# Fitting a minibinder to a bacterial MarR family regulator

This site on a bacterial MarR family transcriptional regulator poses a problem of mixed chemistry. Hydrophobic side chains lie among histidines and charged groups, so a binder has to cover greasy surface without stranding the polar atoms beside it.

Target sequence: MSELSVAGVLLSDLVIEVFRANSFLLAEGDELTRPFGLTSARWQILGVVEHAPAPVANVARIMGLSRQSVQQTADALERDGLITYQDNPHHRRAKLMVITPRAQRAMQRIREVQARWANTLAERYNEAELSTTLAVLRRLNDPGGARDPQHHTETVEAPT

Starting binder, 85 residues: MSEEFKRKLKEAREELARYQEMMRAGEKLSEEELEDLKKRLTALVYEIVAEGDPDEPEDAKLFIQIYEALWGIDNLIMYAKAQNQ

Predicted starting complex, target first:
């Protein structure tokens, strides 16, 4: 039975801390956005649709969330005047989520609050620590050729 | 799927590939260049979203890649602004 190397123990601890950091950051996002009538979930959805109108299914896939969860959040955003639903000119039954000017103004103000929060939190660390951590996480998430080459993607006929 | 949509999809994949190659090469882009790239990718996303099928895995994969690139570009723009202070 294989035992973890020292690096393996460290990676295992890192994985646990990533999950804990996610919970912490979502809670911080809830607090940062509360004055604007938002949550971290609403903030993330608005972040997607502020680039372009999108159907709920696209937003769900982009965020890795269920269509039902995104639909519920989108309906709440629409009720609060932060998005509208518009007909898709090419798919008449698939409505598009469209960010409203009110929501865009809120997103602009949230970026200001988030910048102050980030600068304050960053005082706990030096730049070398942040830079190294960021590099490690980017390599962990990198979909490049270092990933298992035997892992097959979804079957799409590959033209040559 | 229309011929125009196929062309737009091809253009989106080519633009994304150029962005990814620039990032791999460590290429330094000015704030102005980053804003221009953001504008072009955003325009392509809008057109593809309007015509794409969200239930098609290839369409969904492309949309995810472009949105992730846009978030990365926003971060690079913030870095460029911070360094000009």
């Amino acid at each position: 039975m294989s035992e973890l190397s020292v690096a393996g123990v460290l990676l295992s601890d890192l994985v646990i801390e990533v999950f804990r950091a996610n919970s912490f950051l979502l809670a911080e996002g809830d607090e940062l956005t509360r004055p604007f009538g938002l949550t971290s979930a609403r903030w993330q959805i608005l972040g997607v649709v502020e680039h372009a109108p999108a159907p709920v299914a696209n937003v769900a896939r982009i965020m890795g969330l269920s269509r039902q969860s995104v639909q519920q959040t989108a309906d709440a955003l629409e009720r609060d005047g932060l998005i509208t639903y518009q007909d898709n000119p090419h798919h008449r039954r698939a409505k598009l989520m469209v960010i409203t000017p009110r929501a865009q103004r809120a997103m602009q103000r949230i970026r200001e609050v988030q910048a102050r929060w980030a600068n304050t939190l960053a005082e706990r660390y030096n730049e070398a620590e942040l830079s190294t951590t960021l590099a490690v996480l980017r390599r962990l998430n990198d979909p490049g050729g270092a990933r298992d080459p035997q892992h097959h993607t979804e079957t799409v006929e590959a033209p040559t | 799927m229309s011929e125009e949509f196929k062309r737009k999809l091809k253009e989106a994949r080519e633009e994304l590939a150029r962005y990814q190659e620039m990032m791999r090469a460590g290429e330094k882009l000015s704030e102005e260049e980053l804003e221009d790239l953001k504008k072009r990718l955003t325009a392509l996303v809008y057109e593809i979203v309007a015509e794409g099928d969200p239930d098609e895995p290839e369409d969904a994969k492309l949309f995810i890649q472009i949105y992730e690139a846009l978030w990365g570009i926003d971060n690079l723009i913030m870095y460029a602004k911070a360094q000009n202070q």

All structures here were modelled and all binding effects predicted from those models, with nothing measured. Initially, the binder's third helix lay against target Val48, His51, Asn58, Arg61 and Ile62, while its second helix met target Ala52, Pro53 and His90.

## Ile64 to Thr and Tyr67 to Asp

For the binder carrying Ile64 to Thr and Tyr67 to Asp, predicted association was strongly disfavored relative to the starting design. Binder Ile64 had rested against target Arg61 and Ile62, and Tyr67 against target Val48, His51 and Ile62. No reliable complex emerged. A carboxylate at 67 plausibly suited that largely hydrophobic patch poorly, though neither edit was tested alone.

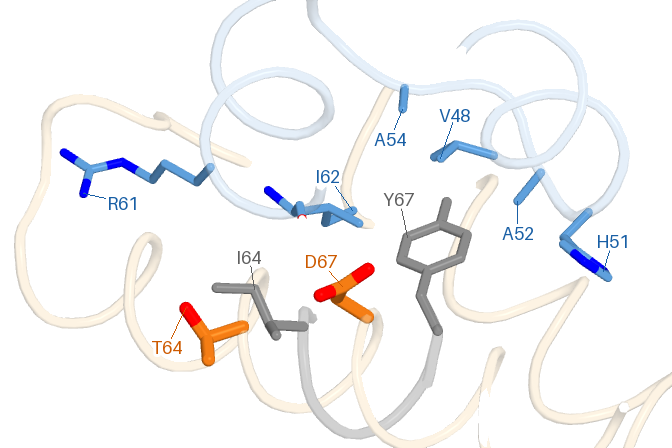
Tyr67 to Asp and Ile64 to Thr, overlaid on the earlier pose near target Val48, His51, Arg61 and Ile62, with old side chains gray, new ones orange and target residues blue. Here and below, any dashes link polar atoms that lie close in one sampled model; some don't hold up in repeat predictions, and the text doesn't count them.

## Glu51 to Phe

The binder with Glu51 to Phe matched the running best in predicted binding. Like the glutamate, the new ring leaned on target His90. The pose shifted, adding a backbone hydrogen bond to target His91 and a hydrogen bond from binder Asp74 to target His51. These additions brought no clear benefit, and the edit was dropped.

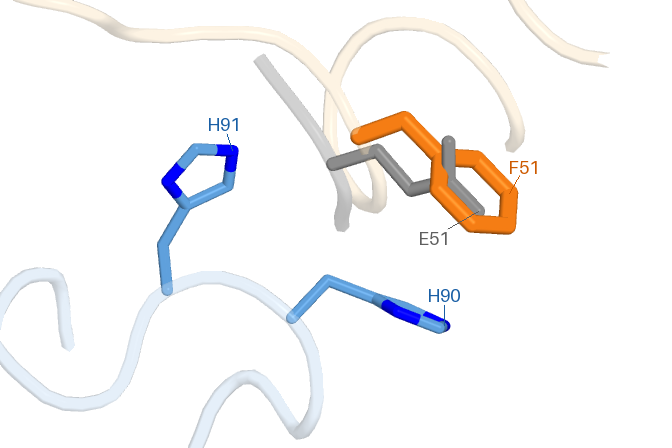
Glu51 to Phe beside target His90 and His91.

## Glu51 to Gln, Pro54 to Lys and Asp74 to Tyr

In a phrase, the prediction for Glu51 to Gln, Pro54 to Lys and Asp74 to Tyr was much worse. Binder Glu51 had contacted target His90, Pro54 had met target Ala57 and hydrogen-bonded through its backbone to Arg61, and Asp74 had grazed target His51. The variant had no dependable placement. Lysine near an arginine may have been repelled, but any of the edits could have contributed.

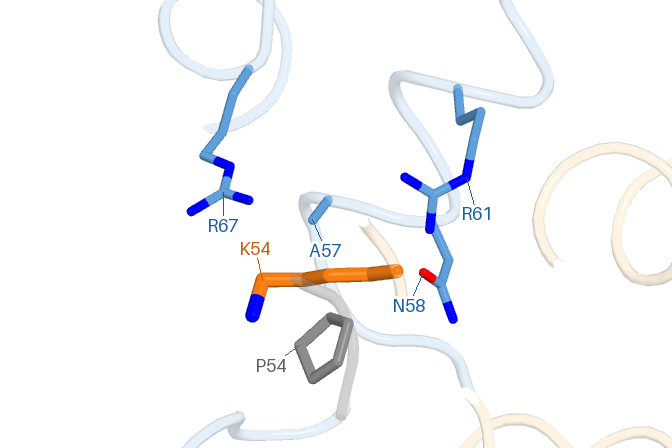
Pro54 to Lys near target Ala57, Asn58, Arg61 and Arg67.

## Ala50 to Asn, Pro54 to Phe and Asp74 to Tyr

My read on Ala50 to Asn, Pro54 to Phe and Asp74 to Tyr was a large loss in predicted affinity. Binder Ala50 had only brushed target Asn88 and His90, and the new contacts could not be trusted. Like the previous variant, this one removed a loop-stiffening proline and put a bulky ring at 74, making both suspects.

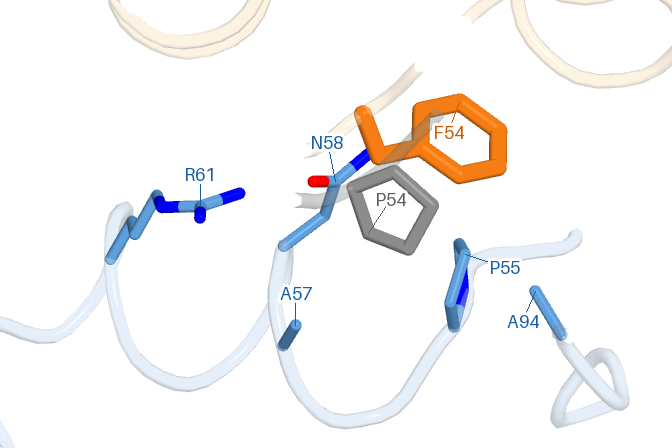
Pro54 to Phe near target Pro55, Ala57, Asn58 and Arg61.

## Val45 to Ala, Ala60 to Glu and Tyr67 to Asp

With Val45 to Ala, Ala60 to Glu and Tyr67 to Asp, modelled association was heavily disfavored against the running best. Binder Val45 had touched target Ala52, and Ala60 had sat against target Arg61. Glutamate might in principle pair with that arginine, but no credible pose was found. Asp67 was again a possible cause.

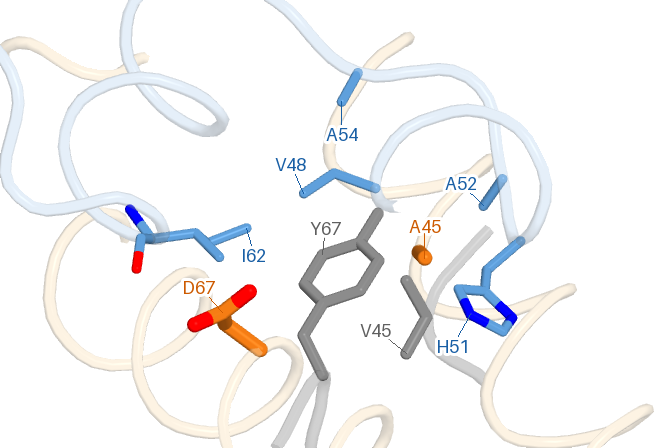
Tyr67 to Asp and Val45 to Ala, overlaid on the earlier pose near target Val48, His51, Ala52 and Ile62.

## Phe63 to Leu, Ile64 to Val and Tyr67 to Phe

The binder with Phe63 to Leu, Ile64 to Val and Tyr67 to Phe was predicted to roughly equal the running best. Despite a shift in pose, each position kept its target partners: Asn58 for Leu63, Arg61 and Ile62 for Val64, and Val48, His51 and Ile62 for Phe67. The tyrosine hydroxyl therefore seemed dispensable. The starting design stayed in place.

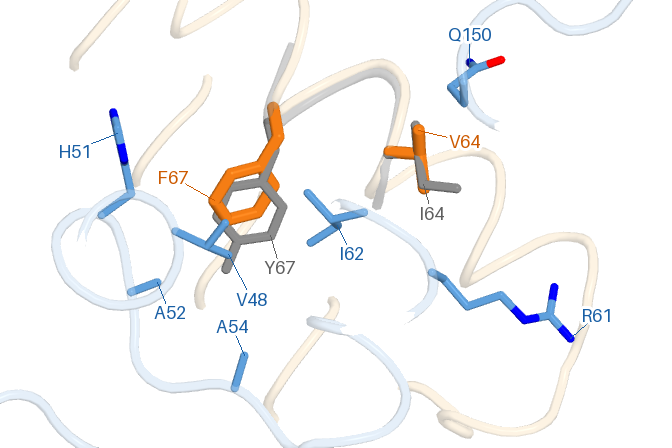
Tyr67 to Phe and Ile64 to Val near target Val48, His51, Arg61 and Ile62.

## Phe63 to Leu and Tyr67 to Met

Summed up briefly, Phe63 to Leu with Tyr67 to Met was computed to be far worse. The binder lost any well-defined placement on the target. Leu63 had just been tolerated alongside Phe67, so removing both aromatic rings together may have left too little packing around target Val48, Asn58 and Ile62.

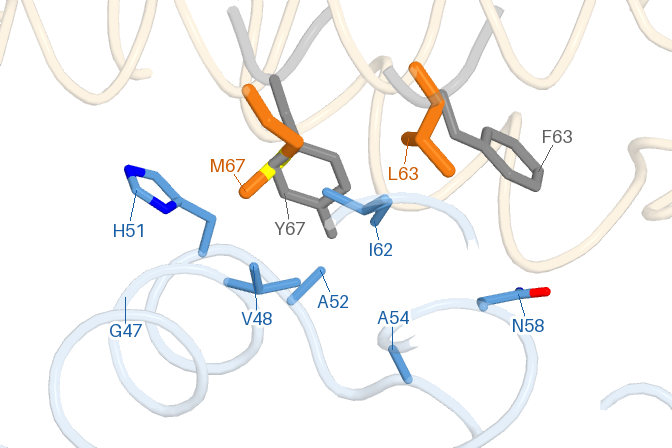
Tyr67 to Met and Phe63 to Leu near target Val48, His51, Asn58 and Ile62.

## Ile64 to Asp

I read Ile64 to Asp as a probable gain in predicted affinity. Isoleucine had offered only nonpolar contact to target Arg61 and Ile62, whereas aspartate formed a salt bridge with Arg61. The pose moved, and binder Lys61 paired with target Asp142. The backbone hydrogen bond to target Arg61 passed from binder Pro54 to Ala60.

Meeting the arginine's charge probably drove the gain, helped perhaps by the new pose. This variant became the running best.

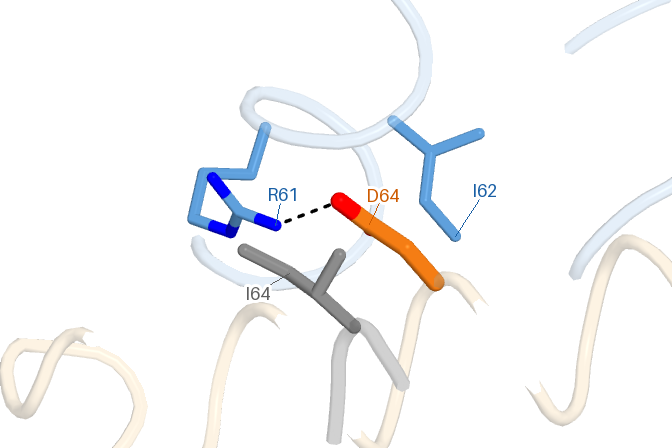
Ile64 to Asp beside target Arg61 and Ile62.

## Ile48 to Leu, Glu56 to Asp and Tyr67 to Met

For the binder carrying Ile48 to Leu, Glu56 to Asp and Tyr67 to Met, predicted association was strongly favored over the running best. Binder positions 48 and 56 had no lasting target contact before or after. Tyr67 had been touching target Val48 and Ile62, and Met67 reached His51 as well. In the shifted pose, binder Asp64 also met target Ile62, Pro54 met target His91, and Ala50 traded packing on target His90 for a backbone hydrogen bond.

Flexible methionine may have fitted better now that Phe63 and Asp64 accompanied it, although the other edits could have acted indirectly. All three were carried forward.

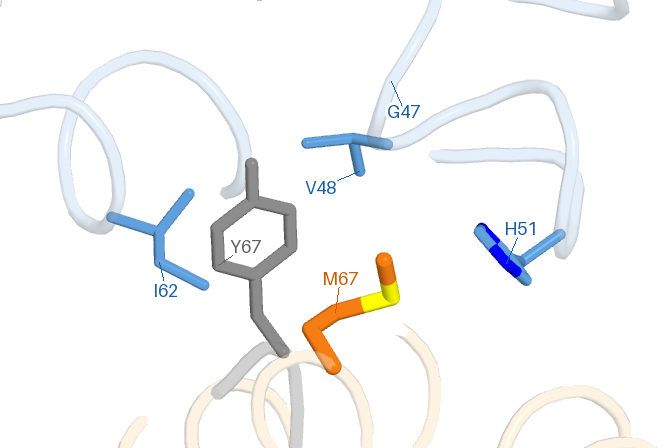
Tyr67 to Met among target Gly47, Val48, His51 and Ile62.

## Gln20 to Met and Val45 to Ile

The binder with Gln20 to Met and Val45 to Ile was predicted to outbind the running best. Binder Gln20 had skimmed target Arg138, while Met20 made no consistent contact. Ile45 kept valine's contact with target Ala52. Its extra carbon may have improved the fit, but the contacts did not settle the cause. Both edits were kept.

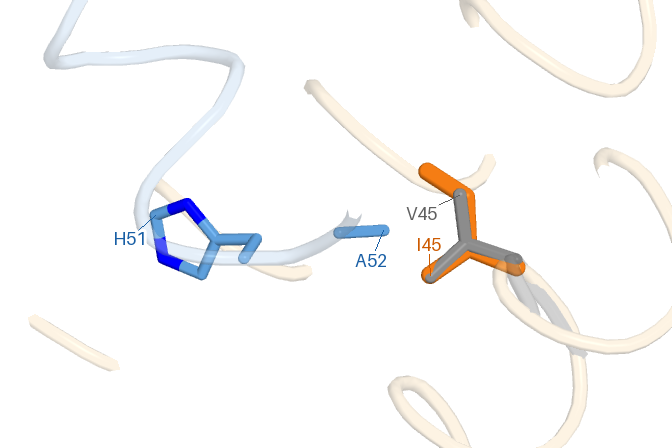
Val45 to Ile beside target His51 and Ala52.

## Asp74 to Leu

My short verdict on Asp74 to Leu was far worse predicted binding. By now binder Asp74 hydrogen-bonded to target His51 and formed a salt bridge with target Arg111, despite the like charge of target Glu50 nearby. Leucine could supply neither bond, and no convincing complex remained. Those polar interactions apparently outweighed the repulsion.

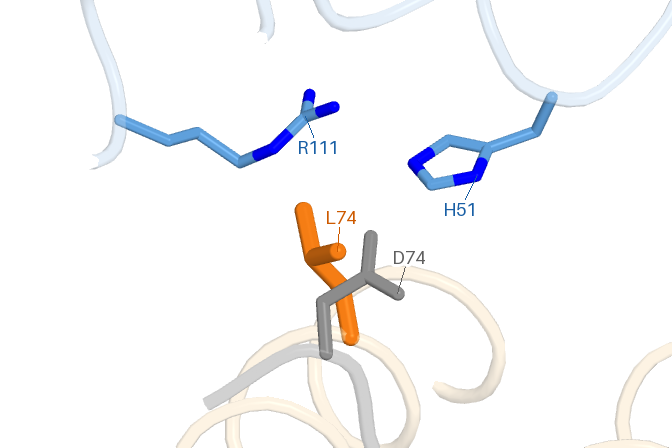
Asp74 to Leu near target His51 and Arg111.

## Leu70 to Ala

Leu70 to Ala read as a probable loss in computed affinity. Alanine still touched target His51, but a methyl group presumably covered less of the ring. Binder Pro54 also moved from target His91 to Ala57. Leucine was retained.

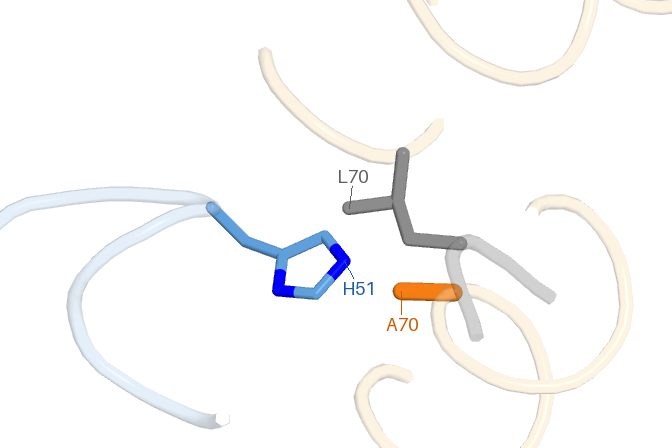
Leu70 to Ala beside target His51.

## Ala60 to Gln and Leu70 to Thr

With Ala60 to Gln and Leu70 to Thr, predicted association fell far below that of the running best. The model gave no trustworthy pose. Glutamine may have crowded target Arg61 where alanine had fitted, while threonine, shorter than leucine and less suited to helices, may have covered target His51 poorly.

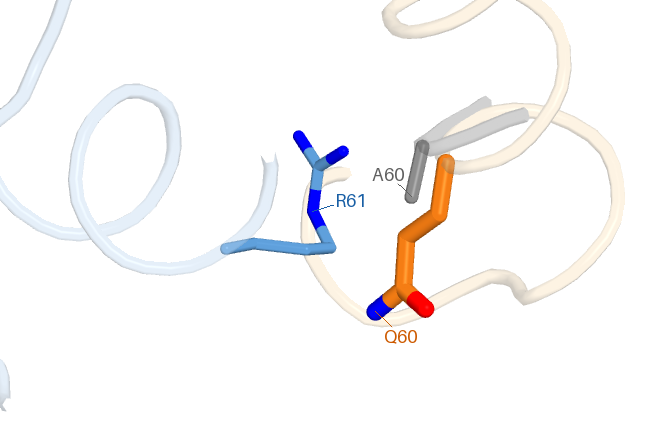
Ala60 to Gln, overlaid on the earlier pose beside target Arg61.

## Ala60 to Thr and Asp74 to His

The binder with Ala60 to Thr and Asp74 to His was expected to underperform the running best by a wide margin. Its placement was uncertain. Histidine lacked the negative charge that had paired with target Arg111, and threonine added branching next to target Arg61. Either could have mattered.

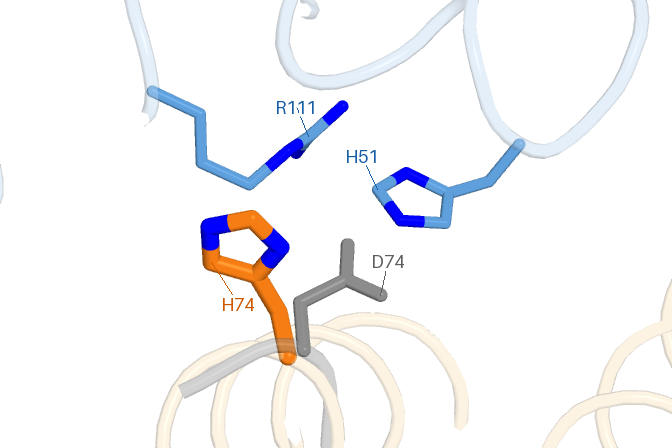
Asp74 to His, overlaid on the earlier pose near target His51 and Arg111.

## Tyr46 to His and Pro54 to Leu

Put briefly, the prediction for Tyr46 to His with Pro54 to Leu was much worse. Binder Tyr46 had covered target Ala52 and Pro53, but histidine reached only Ala52. Leu54 lay against target Pro55, whereas proline had met His91. As the pose shifted, binder Gly52 lost its backbone hydrogen bond to target His91, Ala60 left target Arg61, and Phe63 left target Val48. A smaller ring and a looser loop may both have contributed.

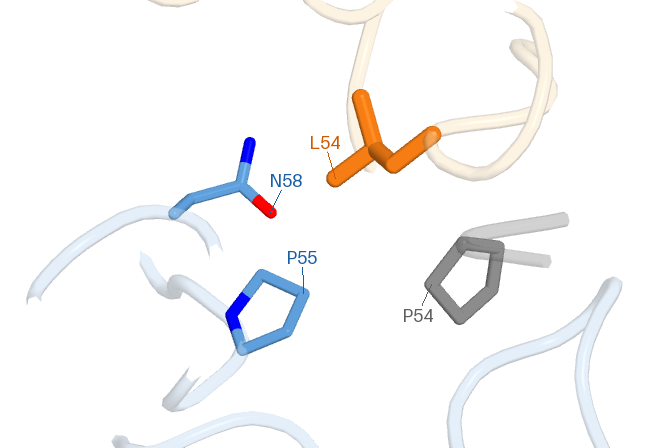
Pro54 to Leu near target Pro55 and Asn58, with the old binder overlaid on the new pose.

## The resulting design and the target's preferences

The best design overall carried Gln20 to Met, Val45 to Ile, Ile48 to Leu, Glu56 to Asp, Ile64 to Asp and Tyr67 to Met. It had a confidently modelled interface and was predicted to bind far better than the start.

Final binder: MSEEFKRKLKEAREELARYMEMMRAGEKLSEEELEDLKKRLTALIYELVAEGDPDDPEDAKLFDQIMEALWGIDNLIMYAKAQNQ

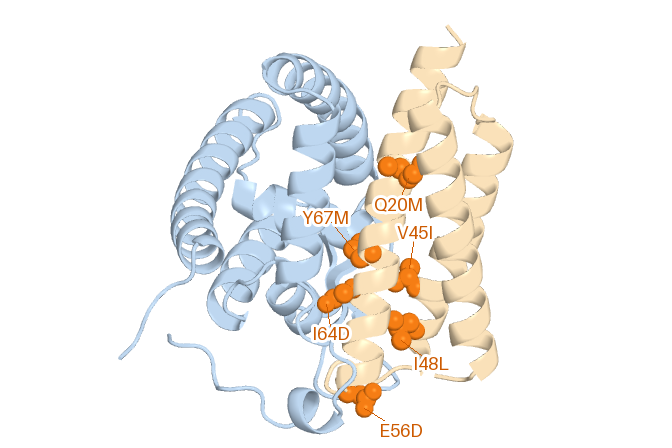
The whole final complex, with the target pale blue, the binder pale orange and side chains that differ from the start as orange spheres.

The predictions favored a hydrophobic face on the binder's third helix. Phe63, Met67, Leu70 and Trp71 together covered target Val48, His51 and Ile62, with Ile45 and Tyr46 extending the packing to target Ala52 and Pro53.

Around that face, they favored acids opposite the target's arginines. Single edits supported binder Asp64 against Arg61 and Asp74 against Arg111 and His51. Binder Asp55 and Glu68 also paired with target Arg67 and Arg138, though neither was varied.

The clearest things to avoid were losing the acid at binder position 74 and shrinking Leu70. Evidence from combined edits also argued against aspartate at 67, removing both rings at 63 and 67, enlarging Ala60, and replacing Pro54 in the loop that met target His91.